Scientist: The target is a DUF4265 domain-containing protein: MAGQADVPEQMELQMTNSPGHVSYITHDAPVWRAEHNYIAMVDLAPFGFEDEWEQVWLRPLEGDEFEFCCIPFRVYGVALGDRVKLRDGKFVSSVASKSGRRVFRVFFTAPRPPIRGSDLRGALRSAISSGGFLSEWSGDRHVAVDIPAAVDPAGLFAAVEREIRDGTAYWEWGDAEPFKAEVGGHAE

The starting minibinder is: MSVDKEEFIERIVEKFKELREEGGEEPTEEEIEKVEEYLRNLSEAKVRIFHRNLNLLVMERFERAIDR

The predicted pose of the binder on its target:
Amino acid sequence: MAGQADVPEQMELQMTNSPGHVSYITHDAPVWRAEHNYIAMVDLAPFGFEDEWEQVWLRPLEGDEFEFCCIPFRVYGVALGDRVKLRDGKFVSSVASKSGRRVFRVFFTAPRPPIRGSDLRGALRSAISSGGFLSEWSGDRHVAVDIPAAVDPAGLFAAVEREIRDGTAYWEWGDAEPFKAEVGGHAE
Amino acid sequence: MSVDKEEFIERIVEKFKELREEGGEEPTEEEIEKVEEYLRNLSEAKVRIFHRNLNLLVMERFERAIDR
Repeated sequence: MAGQADVPEQMELQMTNSPGHVSYITHDAPVWRAEHNYIAMVDLAPFGFEDEWEQVWLRPLEGDEFEFCCIPFRVYGVALGDRVKLRDGKFVSSVASKSGRRVFRVFFTAPRPPIRGSDLRGALRSAISSGGFLSEWSGDRHVAVDIPAAVDPAGLFAAVEREIRDGTAYWEWGDAEPFKAEVGGHAE
Repeated sequence: MSVDKEEFIERIVEKFKELREEGGEEPTEEEIEKVEEYLRNLSEAKVRIFHRNLNLLVMERFERAIDR
């Protein structure tokens, strides 16, 4: 009879007693659930965020490639459907092919007194839904939206235009920087 | 580099102010102090990277430091 699998208790994680422990960015509801998703990591140190990893959901493909099944929150140069390779079966090491999709990211700042009076996130949620876009939220303030190839995202920008202008939201494309697997790595 | 860490911090903070002030909501002195404290706790190398790549992730870090 096999012994009971060791599953770390949440309260026994030793992160509080270890200087330099790793913070994880996770995906609670990846948009492309597969029968057998593969969990991997992206080291965010190449982008200046030492001791941070993004835990990502992949689907194994033929050979040593994996398909991205979540919409990345932090890593640059990777989008939903991109094919990637892993190092040590654990870390995304390269982007083997691009899906042609992009990631539109929005972060809402701390709430401000509501002189303007509306649910700022509601307009964006409505635009995402009505436009048929896939999205993932990291908490209640950060959203990553999948933009399929050749699809016009103008309605998404319009939905947050005021907040961006007012400084109550920040935005970026997820490909504002190329993917980098190592500190000091550069895209040419 | 002849420019020290504090000078990079000053430049980053000025850009943060610009982004916040464009919408008519200036950061408070307390908010600025929290961003400065966050930056001072980073290595000089990381501050230089933030200065070069002032992106959404950097702004997110500032806002979360303010929220504390």

All the structures and binding outcomes here are computational predictions, and none has been measured.

In the first round, would D67W make the binder better?

Colleague: Probably not; it looks worse in the prediction. In the parent sequence, our best so far, D67 on helix 4 forms a salt bridge with target R141. Tryptophan removes the negative charge and adds a bulky ring. The variant cannot be placed reliably on the target, so blaming the lost charge pair is an inference. D67 stays.

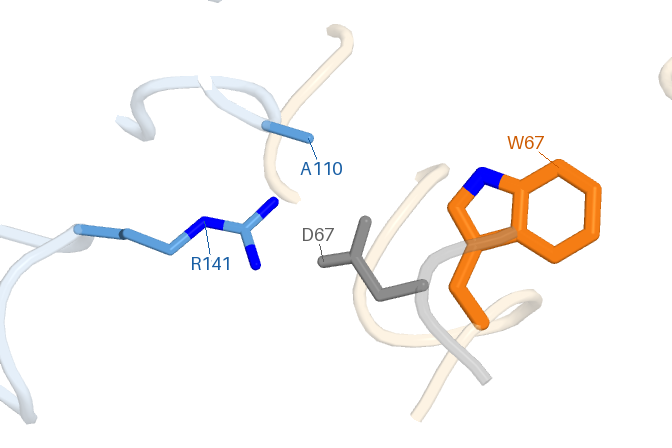
D67W overlaid on the parent pose near target A110 and R141, with the old side chain gray, the new one orange and target residues blue. Only one of the repeated predictions is pictured each time, with dashes for its possible hydrogen bonds; a bond that most other predictions lack is treated as absent in the text.

Scientist: Is the E22R variant predicted to gain or lose affinity?

Colleague: It is predicted to lose it, so E22 stays. This helix 1 glutamate only grazes target R165, and the variant has no dependable binding arrangement. Reversing the charge may turn a weak attraction into repulsion, though so light a contact is thin evidence.

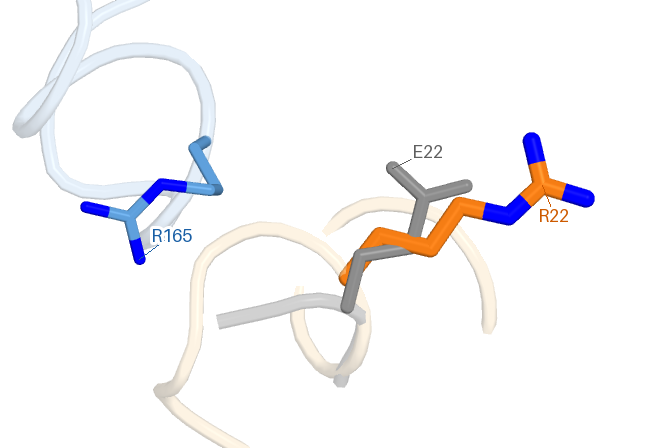
E22R overlaid on the parent pose near target R165.

Scientist: Judging by predicted binding, is a variant with E25S, E60M and E63L worth synthesizing?

Colleague: No, it is predicted to bind worse, and the parent sequence stands. Binder E25 lies in a loop without lasting target contact. On helix 4, E60 forms a salt bridge with target R74 and rests against F107. Binder E63 lies against target F107, T109 and Y170, and hydrogen-bonds to that tyrosine. Methionine and leucine cannot supply those polar interactions, but the variant's placement is uncertain and no single substitution can be blamed.

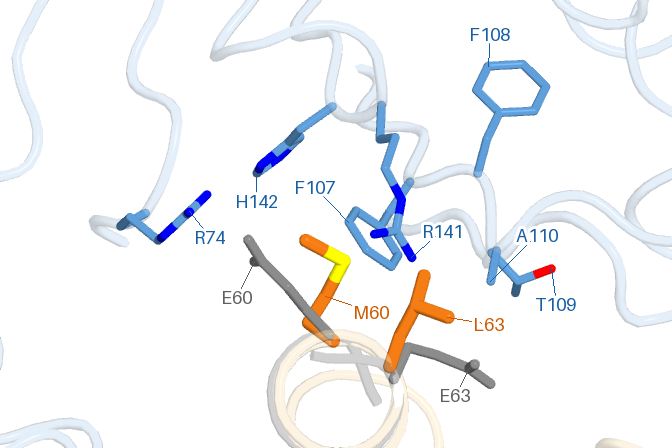
E63L and E60M overlaid on the parent pose near target R74, F107, T109 and R141.

Scientist: Does computed binding rise after E22D and R61Y together?

Colleague: No, it is predicted to fall, so neither is kept. E22D shortens the side chain that brushes target R165. Binder R61, on helix 4, leans on target F49 and pairs with target E52. Tyrosine cannot form that salt bridge, a plausible cost, although the two substitutions are not separated and the modelled complex is unreliable.

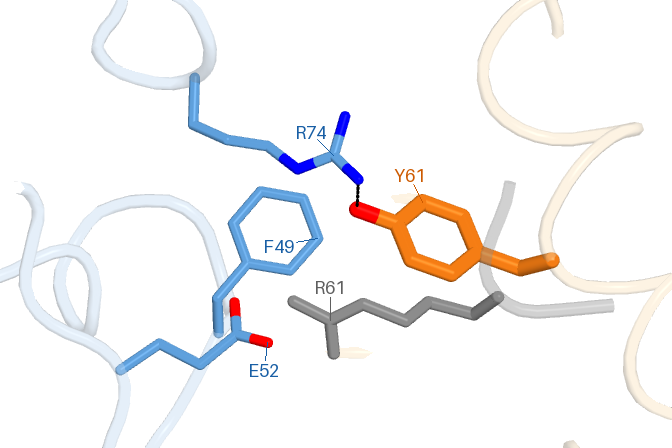
R61Y with target F49, E52 and R74.

Scientist: Any expected binding penalty from E63A alone?

Colleague: Yes, a predicted penalty, so E63 stays. Alanine cannot hydrogen-bond to target Y170 through its side chain, and offers little surface to F107 and T109. No trustworthy bound structure emerges. This round isolates the glutamate's value, without telling us whether its polar tip or its length matters more.

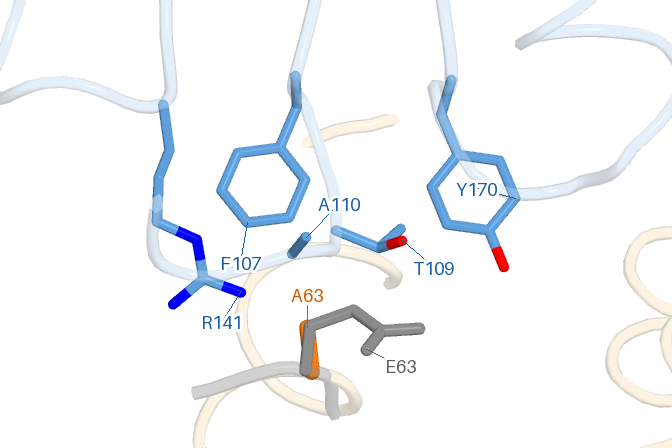
E63A with target F107, T109 and Y170.

Scientist: Could E25L, I49V and L57R together boost predicted binding?

Colleague: No, they are expected to reduce it, and all are dropped. Binder E25 has no stable partner, while I49 on helix 3 touches target G48. Binder L57, on helix 4, nestles against target F49, R74 and Y76. Valine trims a contacting side chain, and arginine would bring positive charge near R74. Either could hurt, but the variant's position on the target is unresolved.

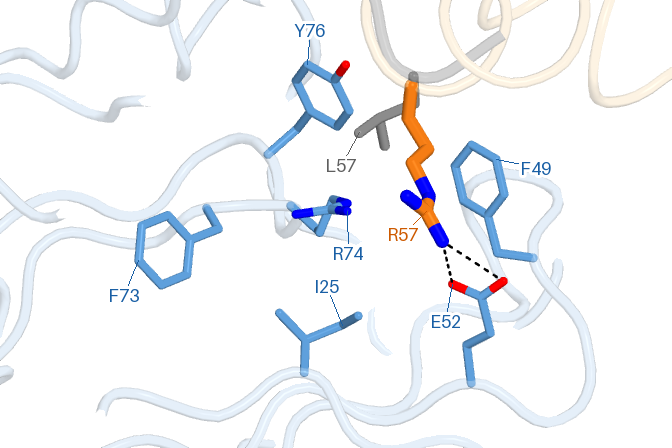
L57R with target F49, R74 and Y76.

Scientist: Would K46Q make the binder better?

Colleague: Probably, yes, going by the prediction. On helix 3, K46 touches target G48 and hydrogen-bonds to its backbone. Glutamine keeps that bond and rests against target E50, while binder I49 gains contact with target F47. The shorter, neutral amide may let the helix settle more snugly here. Q46 joins the parent sequence.

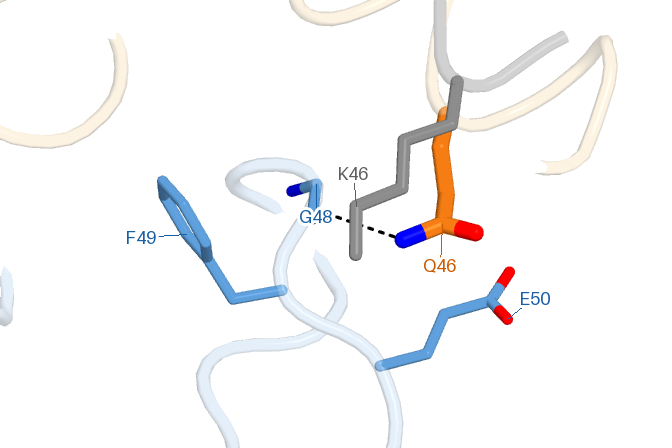
K46Q with target G48, F49 and E50.

Scientist: On that background, is L56R expected to gain or lose affinity?

Colleague: It is expected to lose a great deal. L56, on helix 4, sits against the target's strand residues R105, V106, F107, Y170, W171 and E172, and its backbone hydrogen-bonds to E172. Arginine yields no credible placement. Burying a long, charged side chain against this largely nonpolar surface is presumably costly, so L56 stays.

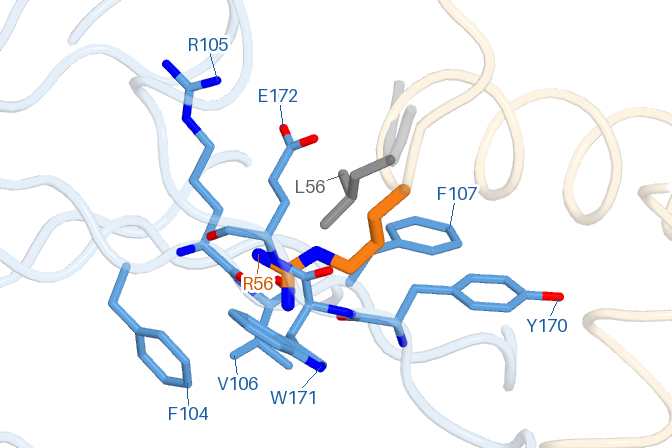
L56R overlaid on the parent pose near target R105, V106, F107, Y170, W171 and E172.

Scientist: Is L56F worth synthesizing if my goal is higher predicted affinity?

Colleague: No, it is predicted to bind far worse. Phenylalanine reaches the same target residues plus H142, but the backbone hydrogen bond to E172 disappears. The larger, rigid ring may push the binder's backbone out of place. Together with L56R, this suggests the site needs leucine's size and shape as well as its hydrophobicity. The parent sequence is unchanged.

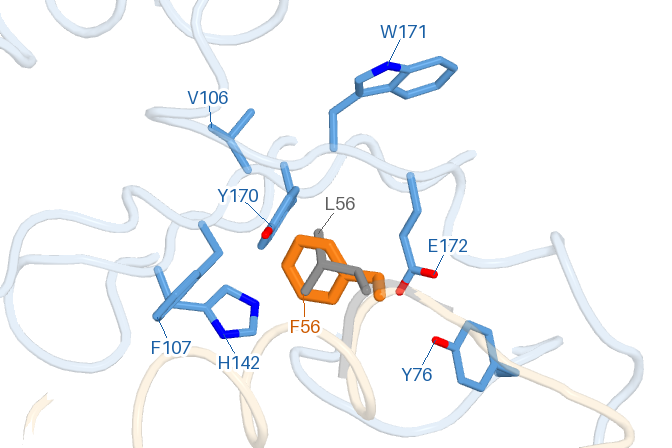
L56F with target V106, F107, H142, Y170, W171 and E172.

Scientist: Does modelled binding rise after R20F, I49M and L57E?

Colleague: No, it is predicted to fall sharply, and none carries forward. Binder R20, on helix 1, only skims target Y170. Binder I49 covers target F47 and G48, and binder L57 meets target F49, R74 and Y76. The variant has no convincing bound arrangement. Both charges at position 57 have now appeared in poorer variants, which suggests its aromatic neighbors prefer a nonpolar partner, but other substitutions came along each time.

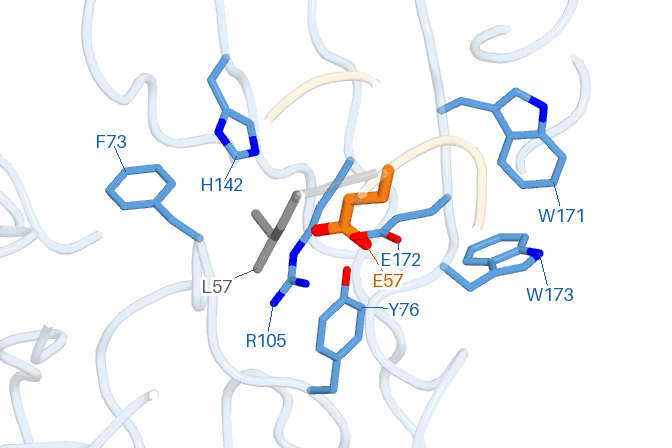
L57E overlaid on the parent pose, with target F73, Y76, R105 and H142 among the residues drawn.

Scientist: Any predicted binding penalty from R52K with D67E?

Colleague: None; the prediction is a bonus, and both enter the parent sequence. Binder position 52, on helix 3, makes no sustained target contact with either side chain. E67 preserves the salt bridge to target R141, and its extra methylene might allow a more comfortable geometry. The contacts are unchanged, though, so they neither explain the gain nor assign the credit.

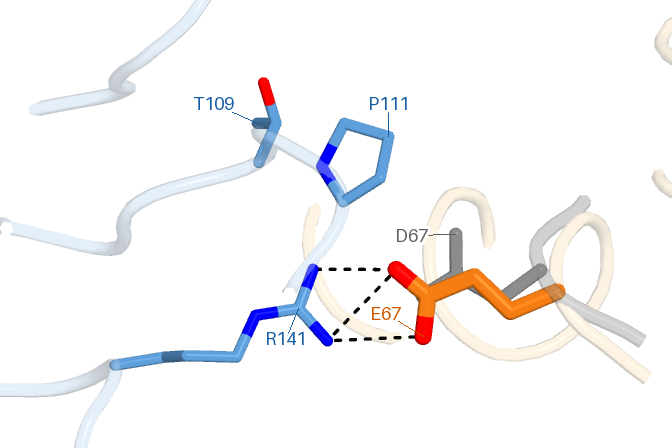
D67E with target T109, P111 and R141.

Scientist: Could L57M strengthen computed binding?

Colleague: No, binding is expected to stay level. Methionine touches target F49, R74 and Y76 just as leucine does. A flexible nonpolar side chain of similar size seems acceptable here but adds nothing, so L57 is retained.

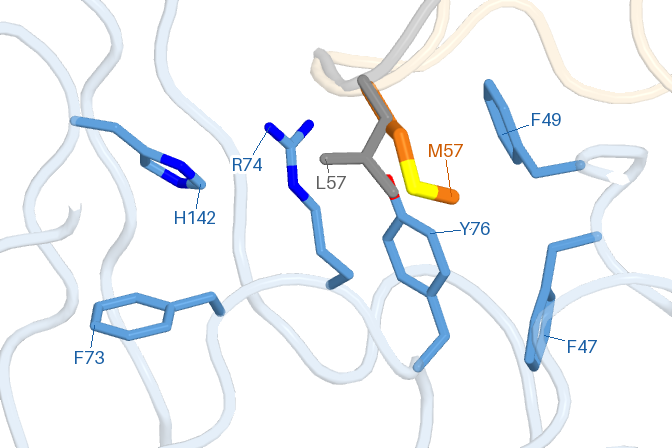
L57M with target F49, R74 and Y76.

Scientist: Would E25R make the binder better?

Colleague: Probably, yes; an improvement is predicted. Where the loop glutamate has no regular partner, arginine lightly brushes target D166, G167 and T168. Elsewhere, binder loop residue S43 gains a hydrogen bond to target E50. Replacing a negative charge with a positive one near D166 may help, though the direct contact is faint. R25 is carried forward.

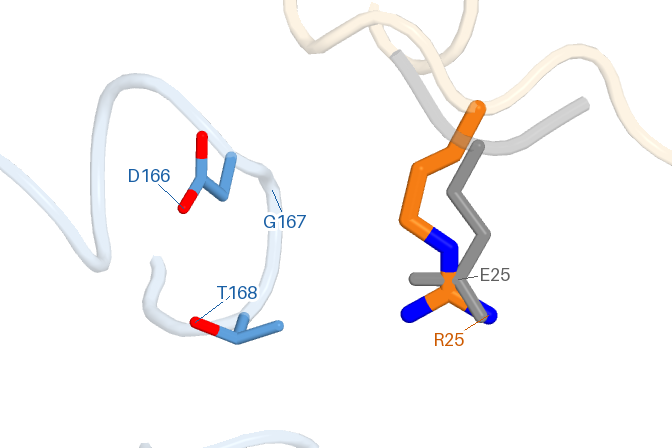
E25R with target D166, G167 and T168.

Scientist: With R25 in place, is L57M expected to gain or lose affinity?

Colleague: Likely neither; predicted affinity holds. Both side chains again lie against target F49, R74 and Y76, so the loop substitution does not appear to alter this site's preference. The parent sequence keeps leucine.

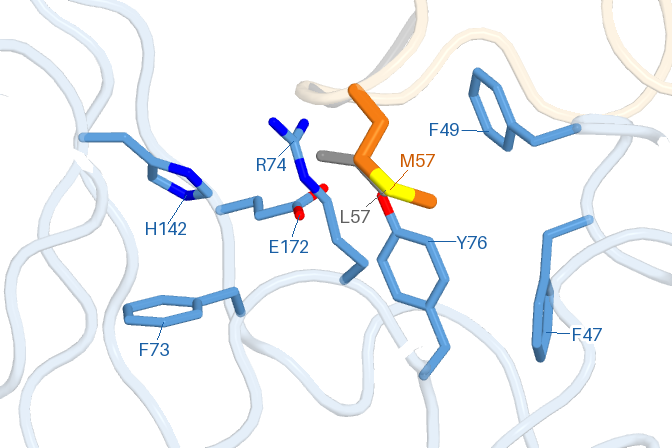
L57M with target F49, R74, Y76 and E172.

Scientist: Is a variant with L19V, E26P and A45E worth synthesizing, going by its predicted affinity?

Colleague: Yes, it is predicted to bind better, and all three are kept. None of the old residues consistently touches the target. Now V19 on helix 1 meets target Y170, E45 on helix 3 meets target V183, and binder E67 gains contact with target P111. Binder P26 has no persistent partner, although proline could stiffen its loop. The broader interface may explain the gain, but this round cannot divide the credit.

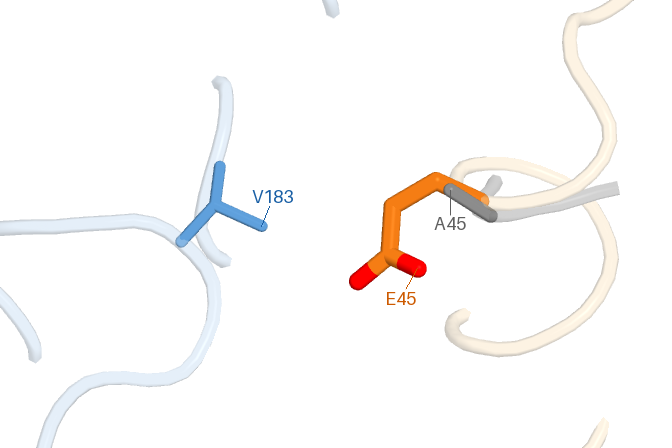
A45E with target V183.

Scientist: Does predicted binding rise after K17R?

Colleague: No, it is expected to stay flat. Neither lysine nor arginine at this helix 1 position holds a contact with the target, and the charge is conserved, so there is little reason for a change. K17 stays.

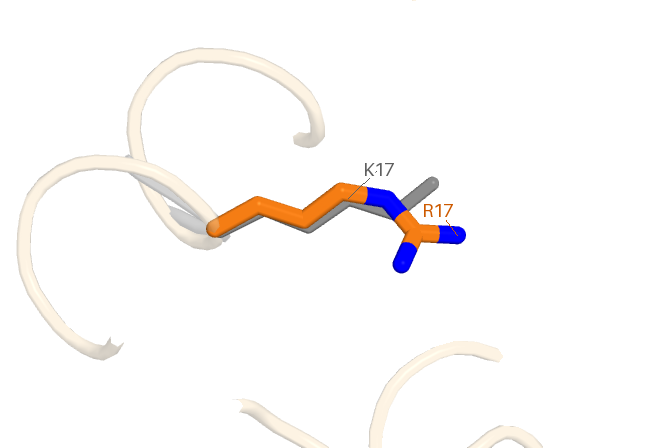
K17R, with no target residue close enough to be drawn.

Scientist: Which design comes out best overall?

Colleague: The one carrying L19V, E25R, E26P, A45E, K46Q, R52K and D67E. It is predicted to bind far better than the start, with a confidently modelled interface. Its sequence is: MSVDKEEFIERIVEKFKEVREEGGRPPTEEEIEKVEEYLRNLSEEQVRIFHKNLNLLVMERFERAIER

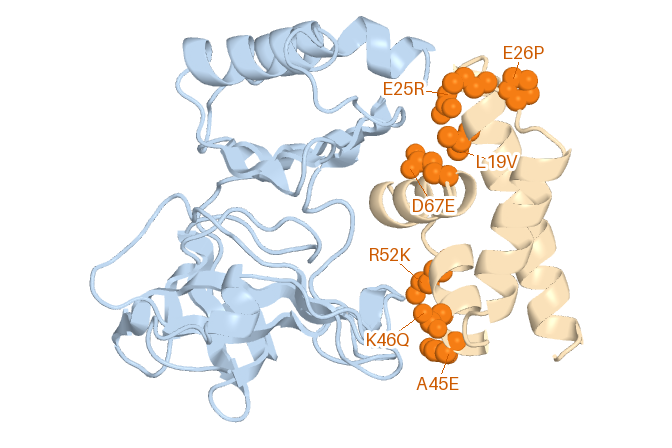
The whole final complex, with the target pale blue, the binder pale orange and side chains that differ from the start as orange spheres.

Scientist: What does this target want from a binder?

Colleague: The predictions favor an interface built around binder helix 4. Leucine at 56 fits against the target strands bearing F107 and Y170, with its backbone bonded to E172. Binder position 57 takes leucine or methionine against target F49 and Y76. Around these, binder E60, R61 and E67 pair with target R74, E52 and R141 respectively, and binder E63 hydrogen-bonds to target Y170. Just before the helix, N55 bonds to target Y76 and E177, though no substitution tests it.

Beyond that core, they favor glutamine at 46, which joins binder S43, I49 and F50 along the target stretch from F47 to E50. They also favor arginine at 25, which in the final model hydrogen-bonds to the backbone of target G167. Binder V19, P26 and E45 are supported only as a group, as are K52 and E67.

The predictions argue most clearly against arginine or phenylalanine at binder position 56, and also against alanine at 63, tryptophan at 67 and arginine at 22. Placing a charge at 57 or removing the salt bridges at 60 and 61 looks risky too, though that evidence comes only from combined substitutions.